Client: The target is a YCII-related domain-containing protein from Actinomycetes: MRMAYFAVQYVYSSDAELVARVRPEHRVYLRSLVEAGSLKASGPYVGADRDSALLIFSADNVDQVRALVADDPMSVNDVLDSLTITEWNPLLGVFAS
The starting antibody Fv, numbered sequentially along each chain, is: VH: QVQLVQSGAEVKKPGSSVKVSCKASGGTLRNSAISWVRQAPGQGLEWMGRIIFKSGTTNYAQKFQGRVTITADKSTSTAYMELSSLRSEDTAVYYCARSLDLFDGGPPIQIFRVWGQGTAVTVSS VL: DIQMTQSPSSLSASVGDRVTITCRASQSISSLLSWYQQKPGKAPKLLIYAASILRSGVPSRFSGSGSGTDFTLTITSLQPEDFATYYCQQDYSDPVTFGQGTKVEIK

Co-folded model of the target and the binder:
């Protein structure tokens, strides 16, 4: 099986109190994914029009990424307005082989 | 964490209908799909269909098409399953199960992380 | 419809045994397979999703593997609380389908 990278973008609810309430549990979950090797990077966009974030996953296929995102406290607690998952081929930089 | 609480056991006569409720507690079902899965005594699990809460879209297994109706009440975070023209072979425990709608343009992920406690329905003369 | 076939239908085992249950799909389902544990009178409990991802809080003695059509659930050291019926489930296409179940009994 060949691992691939996926760029996931979260768009958070405009309910800032809800987002803030769930964020600690979300960060615990993301740390567990970093330890497992499935999450390579995560962080909020700075200065974006909407509260949003980029997450970089390493997984066998998009179905695994969708399953991992579904387990995120942000998904479980209905904190996301939307998200996108796009397979990403890192040709240059720290993710390139 | 969302929990699912189902209505109580029912005893029904052949030819009648049953309507089972599944109510969320500890959260809402806006980002959810609710599936109904039944289990006859001593038998395996059988998916009947689902409703996607946000859109109201329903999908039914062909075996149940025409007899099952799944509905949702967004204001009470409750899903319902109604099965008509009951027969003795419809005797089973009926579960509701939650999966997530990711709002990513794809279908709901049918991974059932949360289940109701089940509703026993007995169909007998 | 995608038929899910489990083997064996039942097995007897002792505490400490390694148990292997297989699930075969009638066509490729990629990695879109979940495993559930069910005890009598209780709702099913999700153990593994996406073929190999262990749900948080599930003991590490449980593991899953496979892709395509052939999948395996392994319990590496059976404990008293593991005597139950196990089901696989695909969500590759509608209708969602389950395997017929594997009952794990105490020897």
């Amino acid at each position: 099986m060949r691992m691939a990278y996926f760029a996931v973008q979260y768009v958070y609810s405009s309910d800032a109190e809800l987002v803030a309430r769930v964020r600690p549990e979300h960060r615990v979950y993301l740390r567990s994914l970093v330890e497992a090797g499935s999450l390579k990077a995560s962080g909020p966009y700075v200065g974006a029009d909407r509260d949003s974030a980029l997450l970089i996953f390493s997984a066998d296929n998009v179905d695994q990424v969708r399953a991992l995102v579904a387990d995120d406290p942000m998904s479980v607690n209905d904190v996301l307005d939307s998200l996108t998952i796009t397979e990403w081929n890192p040709l240059l930089g720290v993710f390139a082989s | 964490q969302v929990q699912l609480v189902q209505s109580g056991a029912e005893v029904k006569k052949p030819g009648s209908s049953v309507k089972v409720s599944c109510k969320a507690s500890g959260g809402t079902l806006r980002n959810s799909a609710i599936s109904w899965v039944r289990q006859a005594p001593g038998q395996g699990l059988e998916w009947m269909g689902r409703i996607i809460f946000k859109s109201g879209t329903t999908n039914y297994a062909q075996k149940f098409q025409g007899r099952v109706t799944i509905t949702a009440d967004k204001s009470t975070s409750t899903a319902y399953m109604e099965l008509s023209s009951l027969r003795s072979e419809d005797t089973a425990v009926y579960y509701c199960a939650r999966s997530l709608d990711l709002f990513d343009g794809g279908p709901p992920i049918q991974i059932f992380r949360v289940w109701g406690q089940g509703t026993a329905v007995t169909v007998s003369s | 419809d995608i038929q899910m076939t489990q083997s064996p239908s039942s097995l007897s085992a002792s505490v400490g045994d390694r148990v292997t249950i297989t699930c075969r799909a009638s066509q490729s389902i990629s990695s879109l397979l979940s495993w559930y544990q069910q005890k009598p009178g209780k709702a099913p409990k999700l153990l593994i999703y996406a073929a190999s991802i262990l749900r948080s809080g599930v003991p590490s003695r449980f593991s899953g593997s496979g892709s395509g059509t052939d999948f395996t659930l392994t319990i590496t050291s059976l404990q008293p609380e593991d005597f139950a019926t196990y089901y696989c489930q695909q969500d590759y296409s509608d209708p969602v389908t389950f395997g017929q179940g594997t009952k794990v009994e105490i020897k």

Consultant: All structures and outcomes here are computed predictions, not measurements.

Client: Heavy Arg113 in CDR-H3 lies against target Ala70 and Asp71, salt-bridging the latter and hydrogen-bonding to Ala67's backbone. What is the expected binding outcome of Arg113Phe?

Consultant: Likely improved over the start, so the swap stays. Phenylalanine gives up both polar links but still meets Ala70 and Asp71, and heavy Leu102 gains contact with target Leu83. Covering this helix surface may matter more than pairing charges.

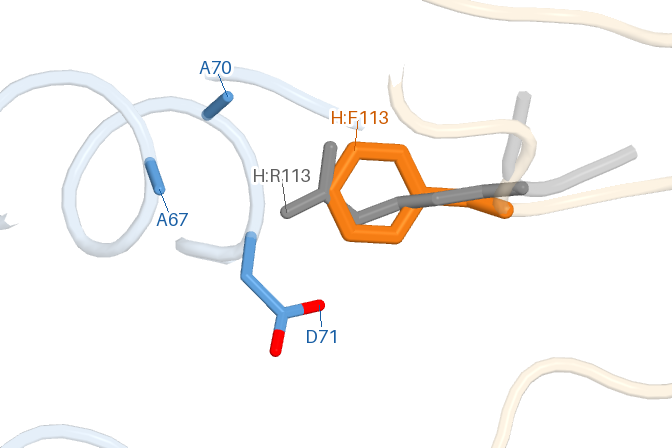
Heavy Arg113Phe beside target Ala67, Ala70 and Asp71, with the old side chain gray, the new orange and the target's residues blue. Here and below, any dashes link polar atoms that lie close in one sampled model; a bond that most other predictions lack is treated as absent in the text.

Client: Heavy Asp104 in CDR-H3 forms a salt bridge with target Arg66 and touches Leu83. Is predicted binding enhanced by Asp104Lys?

Consultant: No, diminished against the best design so far. Lysine finds no lasting partner, and heavy Leu102 loses Arg66. Heavy Asn31 also loses its contacts, though others form nearby. Placing a positive charge near Arg66 probably unsettles the fit.

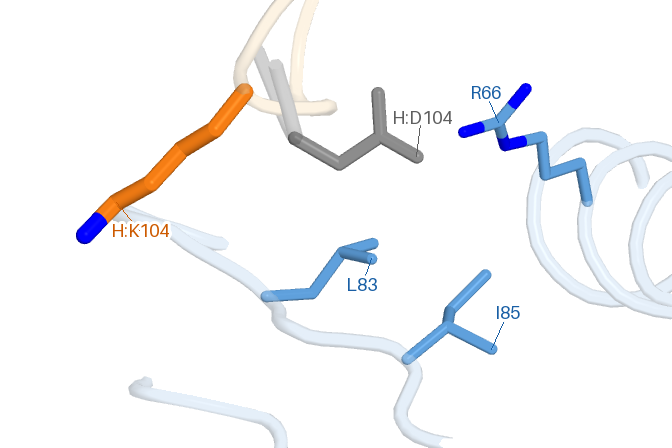
Heavy Asp104Lys with target Arg66, Leu83 and Ile85.

Client: Light Leu32 in CDR-L1 rests against target Asp63. Does Leu32Ile make the binder stickier?

Consultant: No, it is predicted to be about equally sticky, so leucine stays. Isoleucine touches Asp63 too, suggesting that either branching pattern fits.

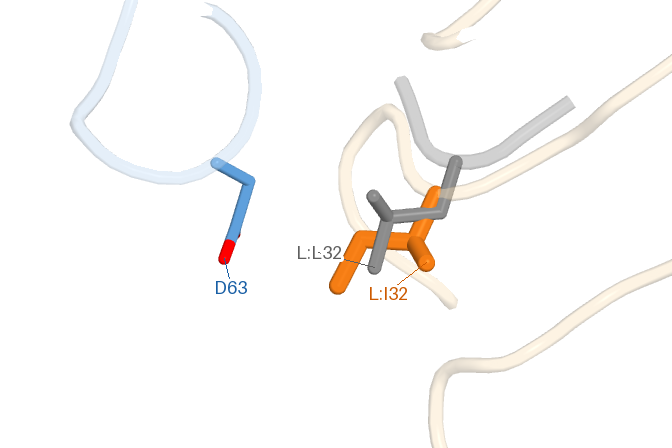
Light Leu32Ile with target Asp63.

Client: Does heavy Asp104Arg, replacing the aspartate that meets target Arg66 and Leu83, help or hurt?

Consultant: It hurts predicted binding. Arginine makes no stable contact, heavy Leu102 again loses Arg66, and the CDR-H1 contacts rearrange. As with lysine, repulsion plausibly replaces attraction.

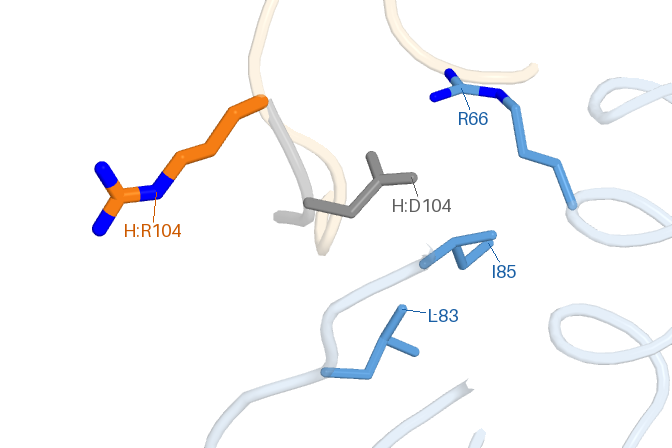
Heavy Asp104Arg with target Arg66, Leu83 and Ile85.

Client: Heavy Leu102 in CDR-H3 nestles among target Arg66, Val69, Ala70 and Leu83. How is Leu102Glu expected to bind?

Consultant: Likely far worse than the best design so far. No reliable bound arrangement emerges, so the new contacts are unknown. Presumably a carboxylate is costly to bury in this largely nonpolar patch.

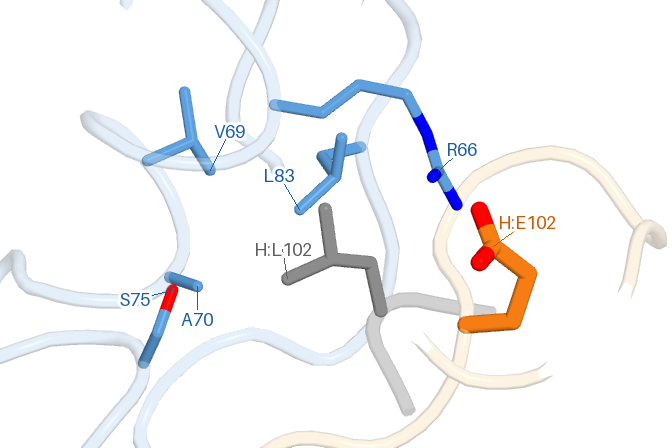
Heavy Leu102Glu laid onto the earlier design's pose, with target Arg66, Val69, Ala70 and Leu83.

Client: Heavy Phe113 covers target Ala70 and Asp71. Is predicted binding enhanced by Phe113Trp?

Consultant: No, essentially unaltered, and phenylalanine stays. Tryptophan keeps both contacts and adds a hydrogen bond to Asp71. Either ring seems to supply the useful packing, and the extra bond may merely replace one to water.

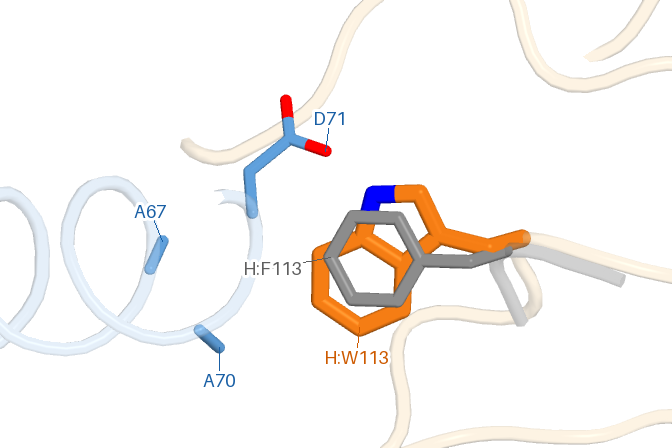
Heavy Phe113Trp with target Ala67, Ala70 and Asp71.

Client: Heavy Arg98, at the base of CDR-H3, hydrogen-bonds to the backbone of target Val76. Does Arg98Val make the binder stickier?

Consultant: No, it is predicted to be much less sticky. The binder cannot be placed on the target with confidence. Short, branched valine may leave a gap or support the loop poorly, besides being unable to make that bond.

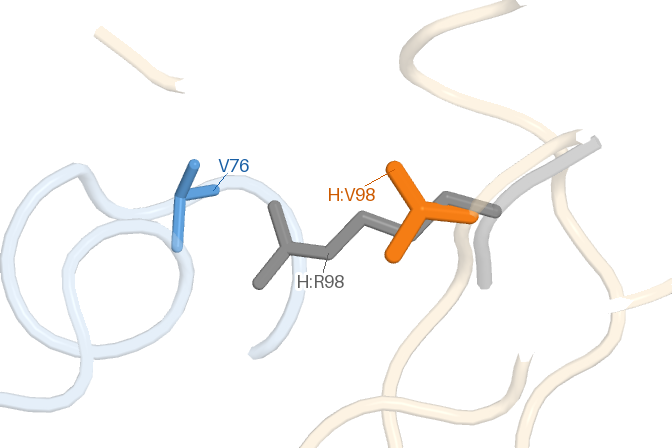
Heavy Arg98Val with target Val76.

Client: Heavy Asn31 in CDR-H1 hydrogen-bonds to target Ser75's backbone and touches Asp78. Does Asn31Asp help or hurt?

Consultant: It hurts predicted binding greatly, and the complex is too uncertain to read contacts from. The shape hardly changes, so chemistry is the likely cause: aspartate removes a hydrogen-bond donor and brings negative charge beside Asp78.

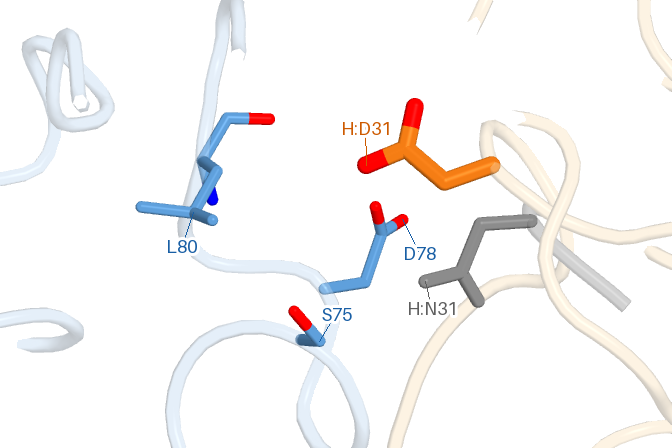
Heavy Asn31Asp with target Ser75, Asp78 and Leu80.

Client: Back at heavy Asp104, partner of target Arg66 and Leu83, what is the expected binding outcome of Asp104Pro?

Consultant: Likely impaired relative to the best design so far. Proline holds no consistent contact, and Arg66 now meets heavy Phe103 while losing heavy Leu102. Since proline is neutral, losing the salt bridge may be harmful in itself, although proline also constrains the backbone.

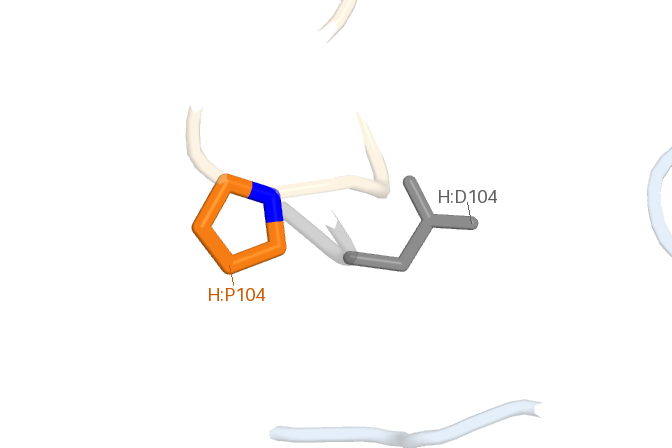
Heavy Asp104Pro, with the old binder laid onto the new pose and no target residue near enough to draw.

Client: Heavy Leu100 in CDR-H3 sits against target Ala70 and Ser75. Is predicted binding enhanced by Leu100Ile?

Consultant: Yes, enhanced, and the swap is carried forward with heavy Phe113. Isoleucine touches the same two residues, so the contacts don't explain the gain. Branching nearer the backbone might steady the loop.

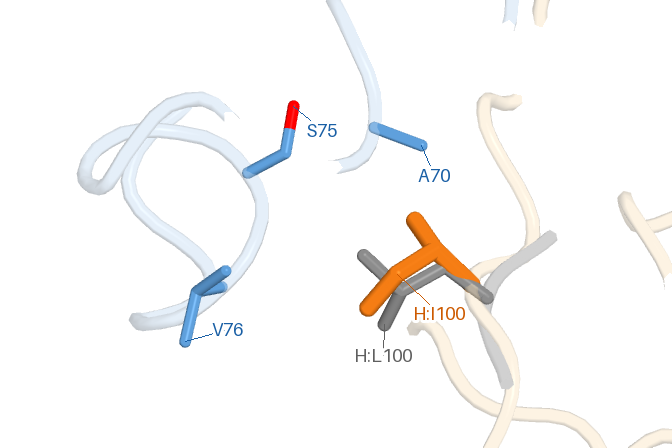
Heavy Leu100Ile with target Ala70, Ser75 and Val76.

Client: Heavy Arg98 still bonds to target Val76's backbone. Does Arg98Tyr make the binder stickier?

Consultant: No, about equally sticky in the prediction, so arginine stays. Tyrosine only grazes Val76. Heavy Ile100 gains contact with that residue and light Ser30 bonds to target Asp63, while CDR-H1 loses hydrogen bonds. Given valine's result, a large side chain may matter more here than arginine's particular bond.

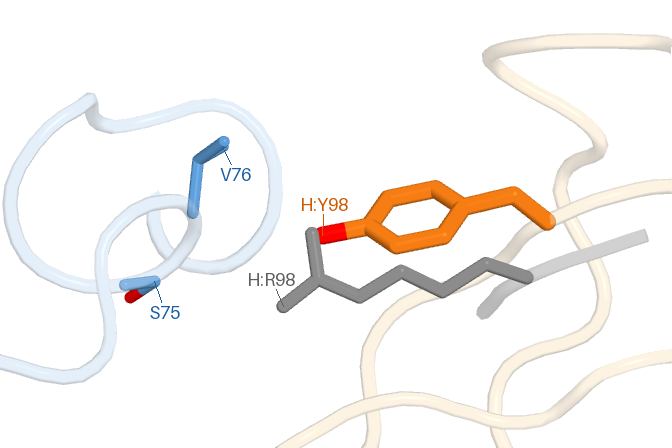
Heavy Arg98Tyr with target Ser75 and Val76.

Client: Heavy Asp104Asn puts an amide in place of the acid beside target Arg66 and Leu83. Does it help or hurt?

Consultant: It hurts modelled binding. Asparagine merely brushes target Leu83 and Ile85, and heavy Leu102 loses target Val69, although light Arg55 gains a salt bridge to target Asp71. With size nearly preserved, this points to the negative charge as aspartate's main contribution.

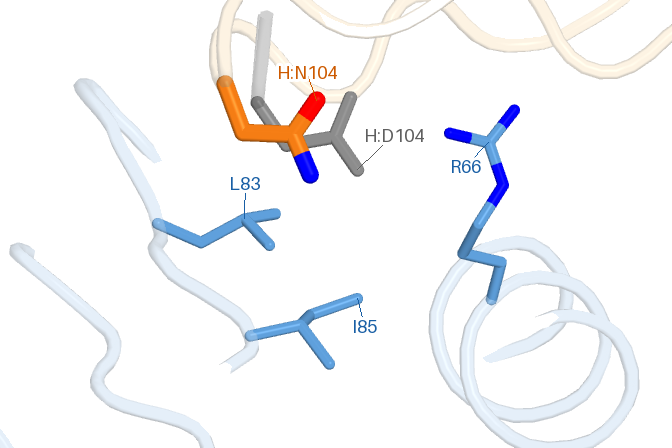
Heavy Asp104Asn with target Arg66, Leu83 and Ile85.

Client: Light Asp91 in CDR-L3 has no regular contact with the target. How is Asp91Tyr expected to bind?

Consultant: Likely better than the best design so far, so this swap is kept too. Tyrosine only just reaches target Ala67, which hardly explains the gain. It may fill space between the loops, or removing an acid may suit a target surface rich in aspartates.

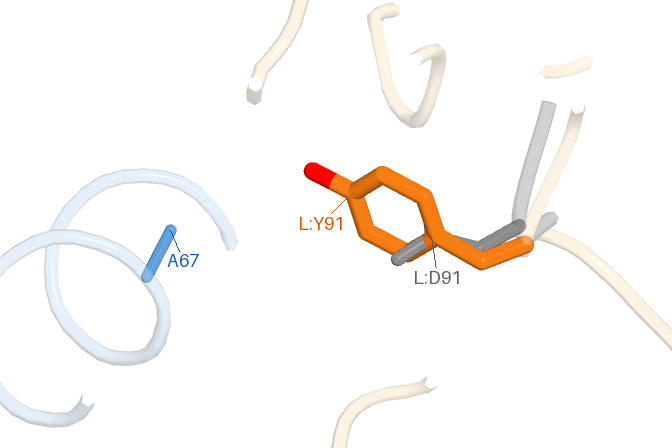
Light Asp91Tyr with target Ala67.

Client: Heavy Asn31 still engages target Ser75's backbone and Asp78. Is predicted binding enhanced by Asn31Ser?

Consultant: No, diminished. Serine keeps the bond to Ser75 and trades packing against Asp78 for a hydrogen bond to it. The contacts give no clear cause, but the smaller side chain may fill the site less well.

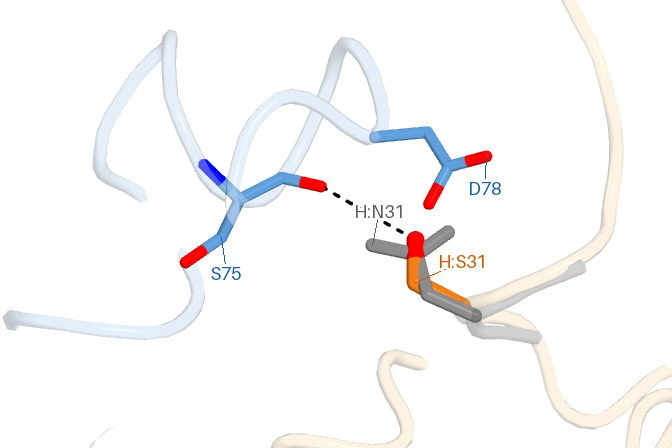
Heavy Asn31Ser with target Ser75 and Asp78.

Client: With heavy Ile100 and light Tyr91 now present, heavy Asp104 still meets target Arg66 and Leu83. Does Asp104Lys make this design stickier?

Consultant: No, it is predicted to be less sticky. Lysine only skims target Leu83 and Thr84, the salt bridge is gone, and heavy Leu102 loses Arg66. The preference for an acid apparently survives the intervening swaps.

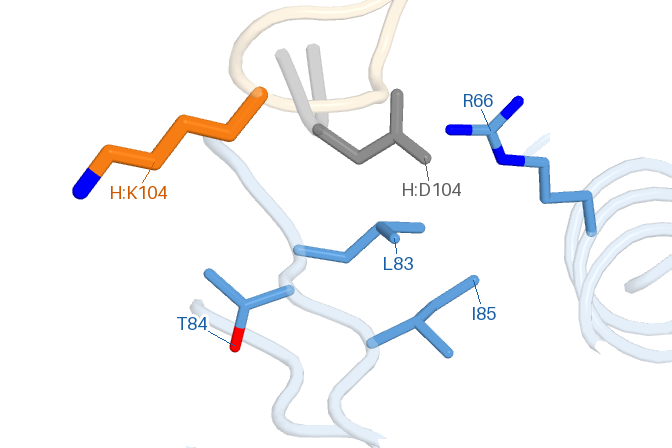
Heavy Asp104Lys with target Arg66, Leu83, Thr84 and Ile85.

Client: Heavy Phe103 in CDR-H3 lightly brushes the target from Leu80 through Leu83. Does Phe103Met help or hurt?

Consultant: Neither, as predicted binding is about the same, and phenylalanine stays. Methionine keeps only a faint contact with Leu83, suggesting that those glancing contacts contribute little.

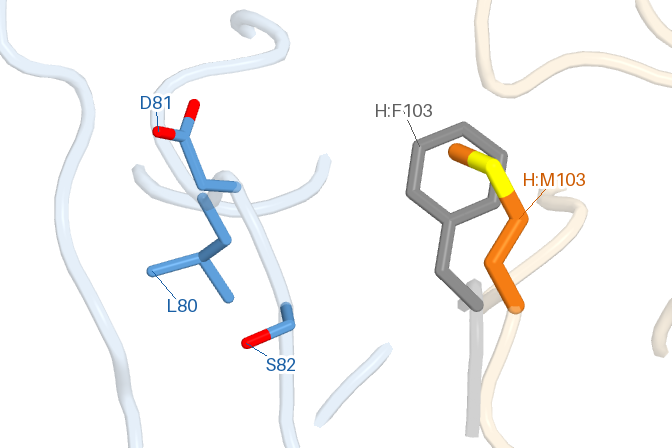
Heavy Phe103Met with target Leu80, Asp81 and Ser82.

Client: Light Tyr49, a framework residue, lies against target Ala67 and Asp71 and hydrogen-bonds to the latter. What is the expected binding outcome of Tyr49His?

Consultant: Likely impaired relative to the best design so far. Histidine retains the same contacts, including the hydrogen bond, so they don't account for the loss. Tyrosine's larger ring may cover the helix better.

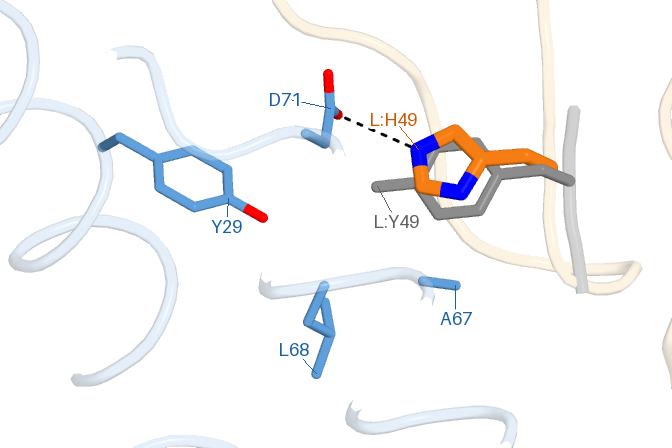
Light Tyr49His with target Tyr29, Ala67, Leu68 and Asp71.

Client: Which design is best overall?

Consultant: The one carrying heavy Arg113Phe/Leu100Ile and light Asp91Tyr. It is predicted to bind far better than the start, with a confidently modelled interface. Its sequence is: VH: QVQLVQSGAEVKKPGSSVKVSCKASGGTLRNSAISWVRQAPGQGLEWMGRIIFKSGTTNYAQKFQGRVTITADKSTSTAYMELSSLRSEDTAVYYCARSIDLFDGGPPIQIFFVWGQGTAVTVSS VL: DIQMTQSPSSLSASVGDRVTITCRASQSISSLLSWYQQKPGKAPKLLIYAASILRSGVPSRFSGSGSGTDFTLTITSLQPEDFATYYCQQYYSDPVTFGQGTKVEIK

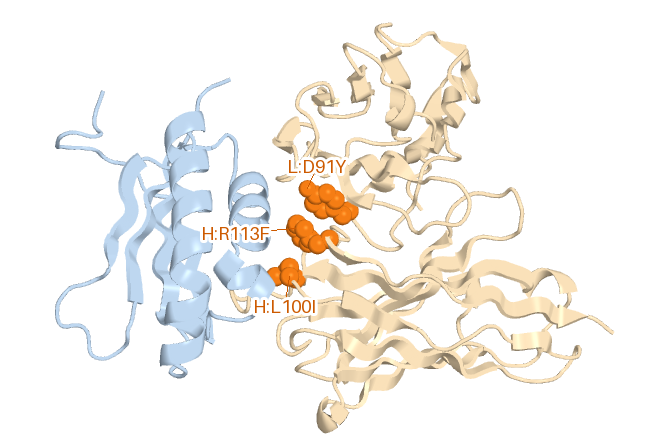
The whole final complex, with the target pale blue, the binder pale orange and side chains that differ from the start as orange spheres.

Client: What does this target want from a binder?

Consultant: The predictions favor nonpolar cover, mostly from CDR-H3, over the target helix from Arg66 to Asp71. That means leucine at heavy 102, isoleucine over leucine at heavy 100, and an aromatic ring over arginine at heavy 113. Tyrosine is favored at light 49 and light 91. Heavy Pro107, Ile109 and Ile111 also meet this helix, but no swap tests them.

Around that patch, they favor aspartate at heavy 104 to pair with target Arg66, asparagine at heavy 31 beside target Ser75 and Asp78, and a large residue, arginine or tyrosine, at heavy 98. Light 32 and heavy 103 each tolerate another hydrophobic residue.

They argue against neutralizing or reversing the charge at heavy 104 and against shrinking heavy 31 or light 49. The largest predicted losses come from an acid at heavy 102 or heavy 31, or valine at heavy 98.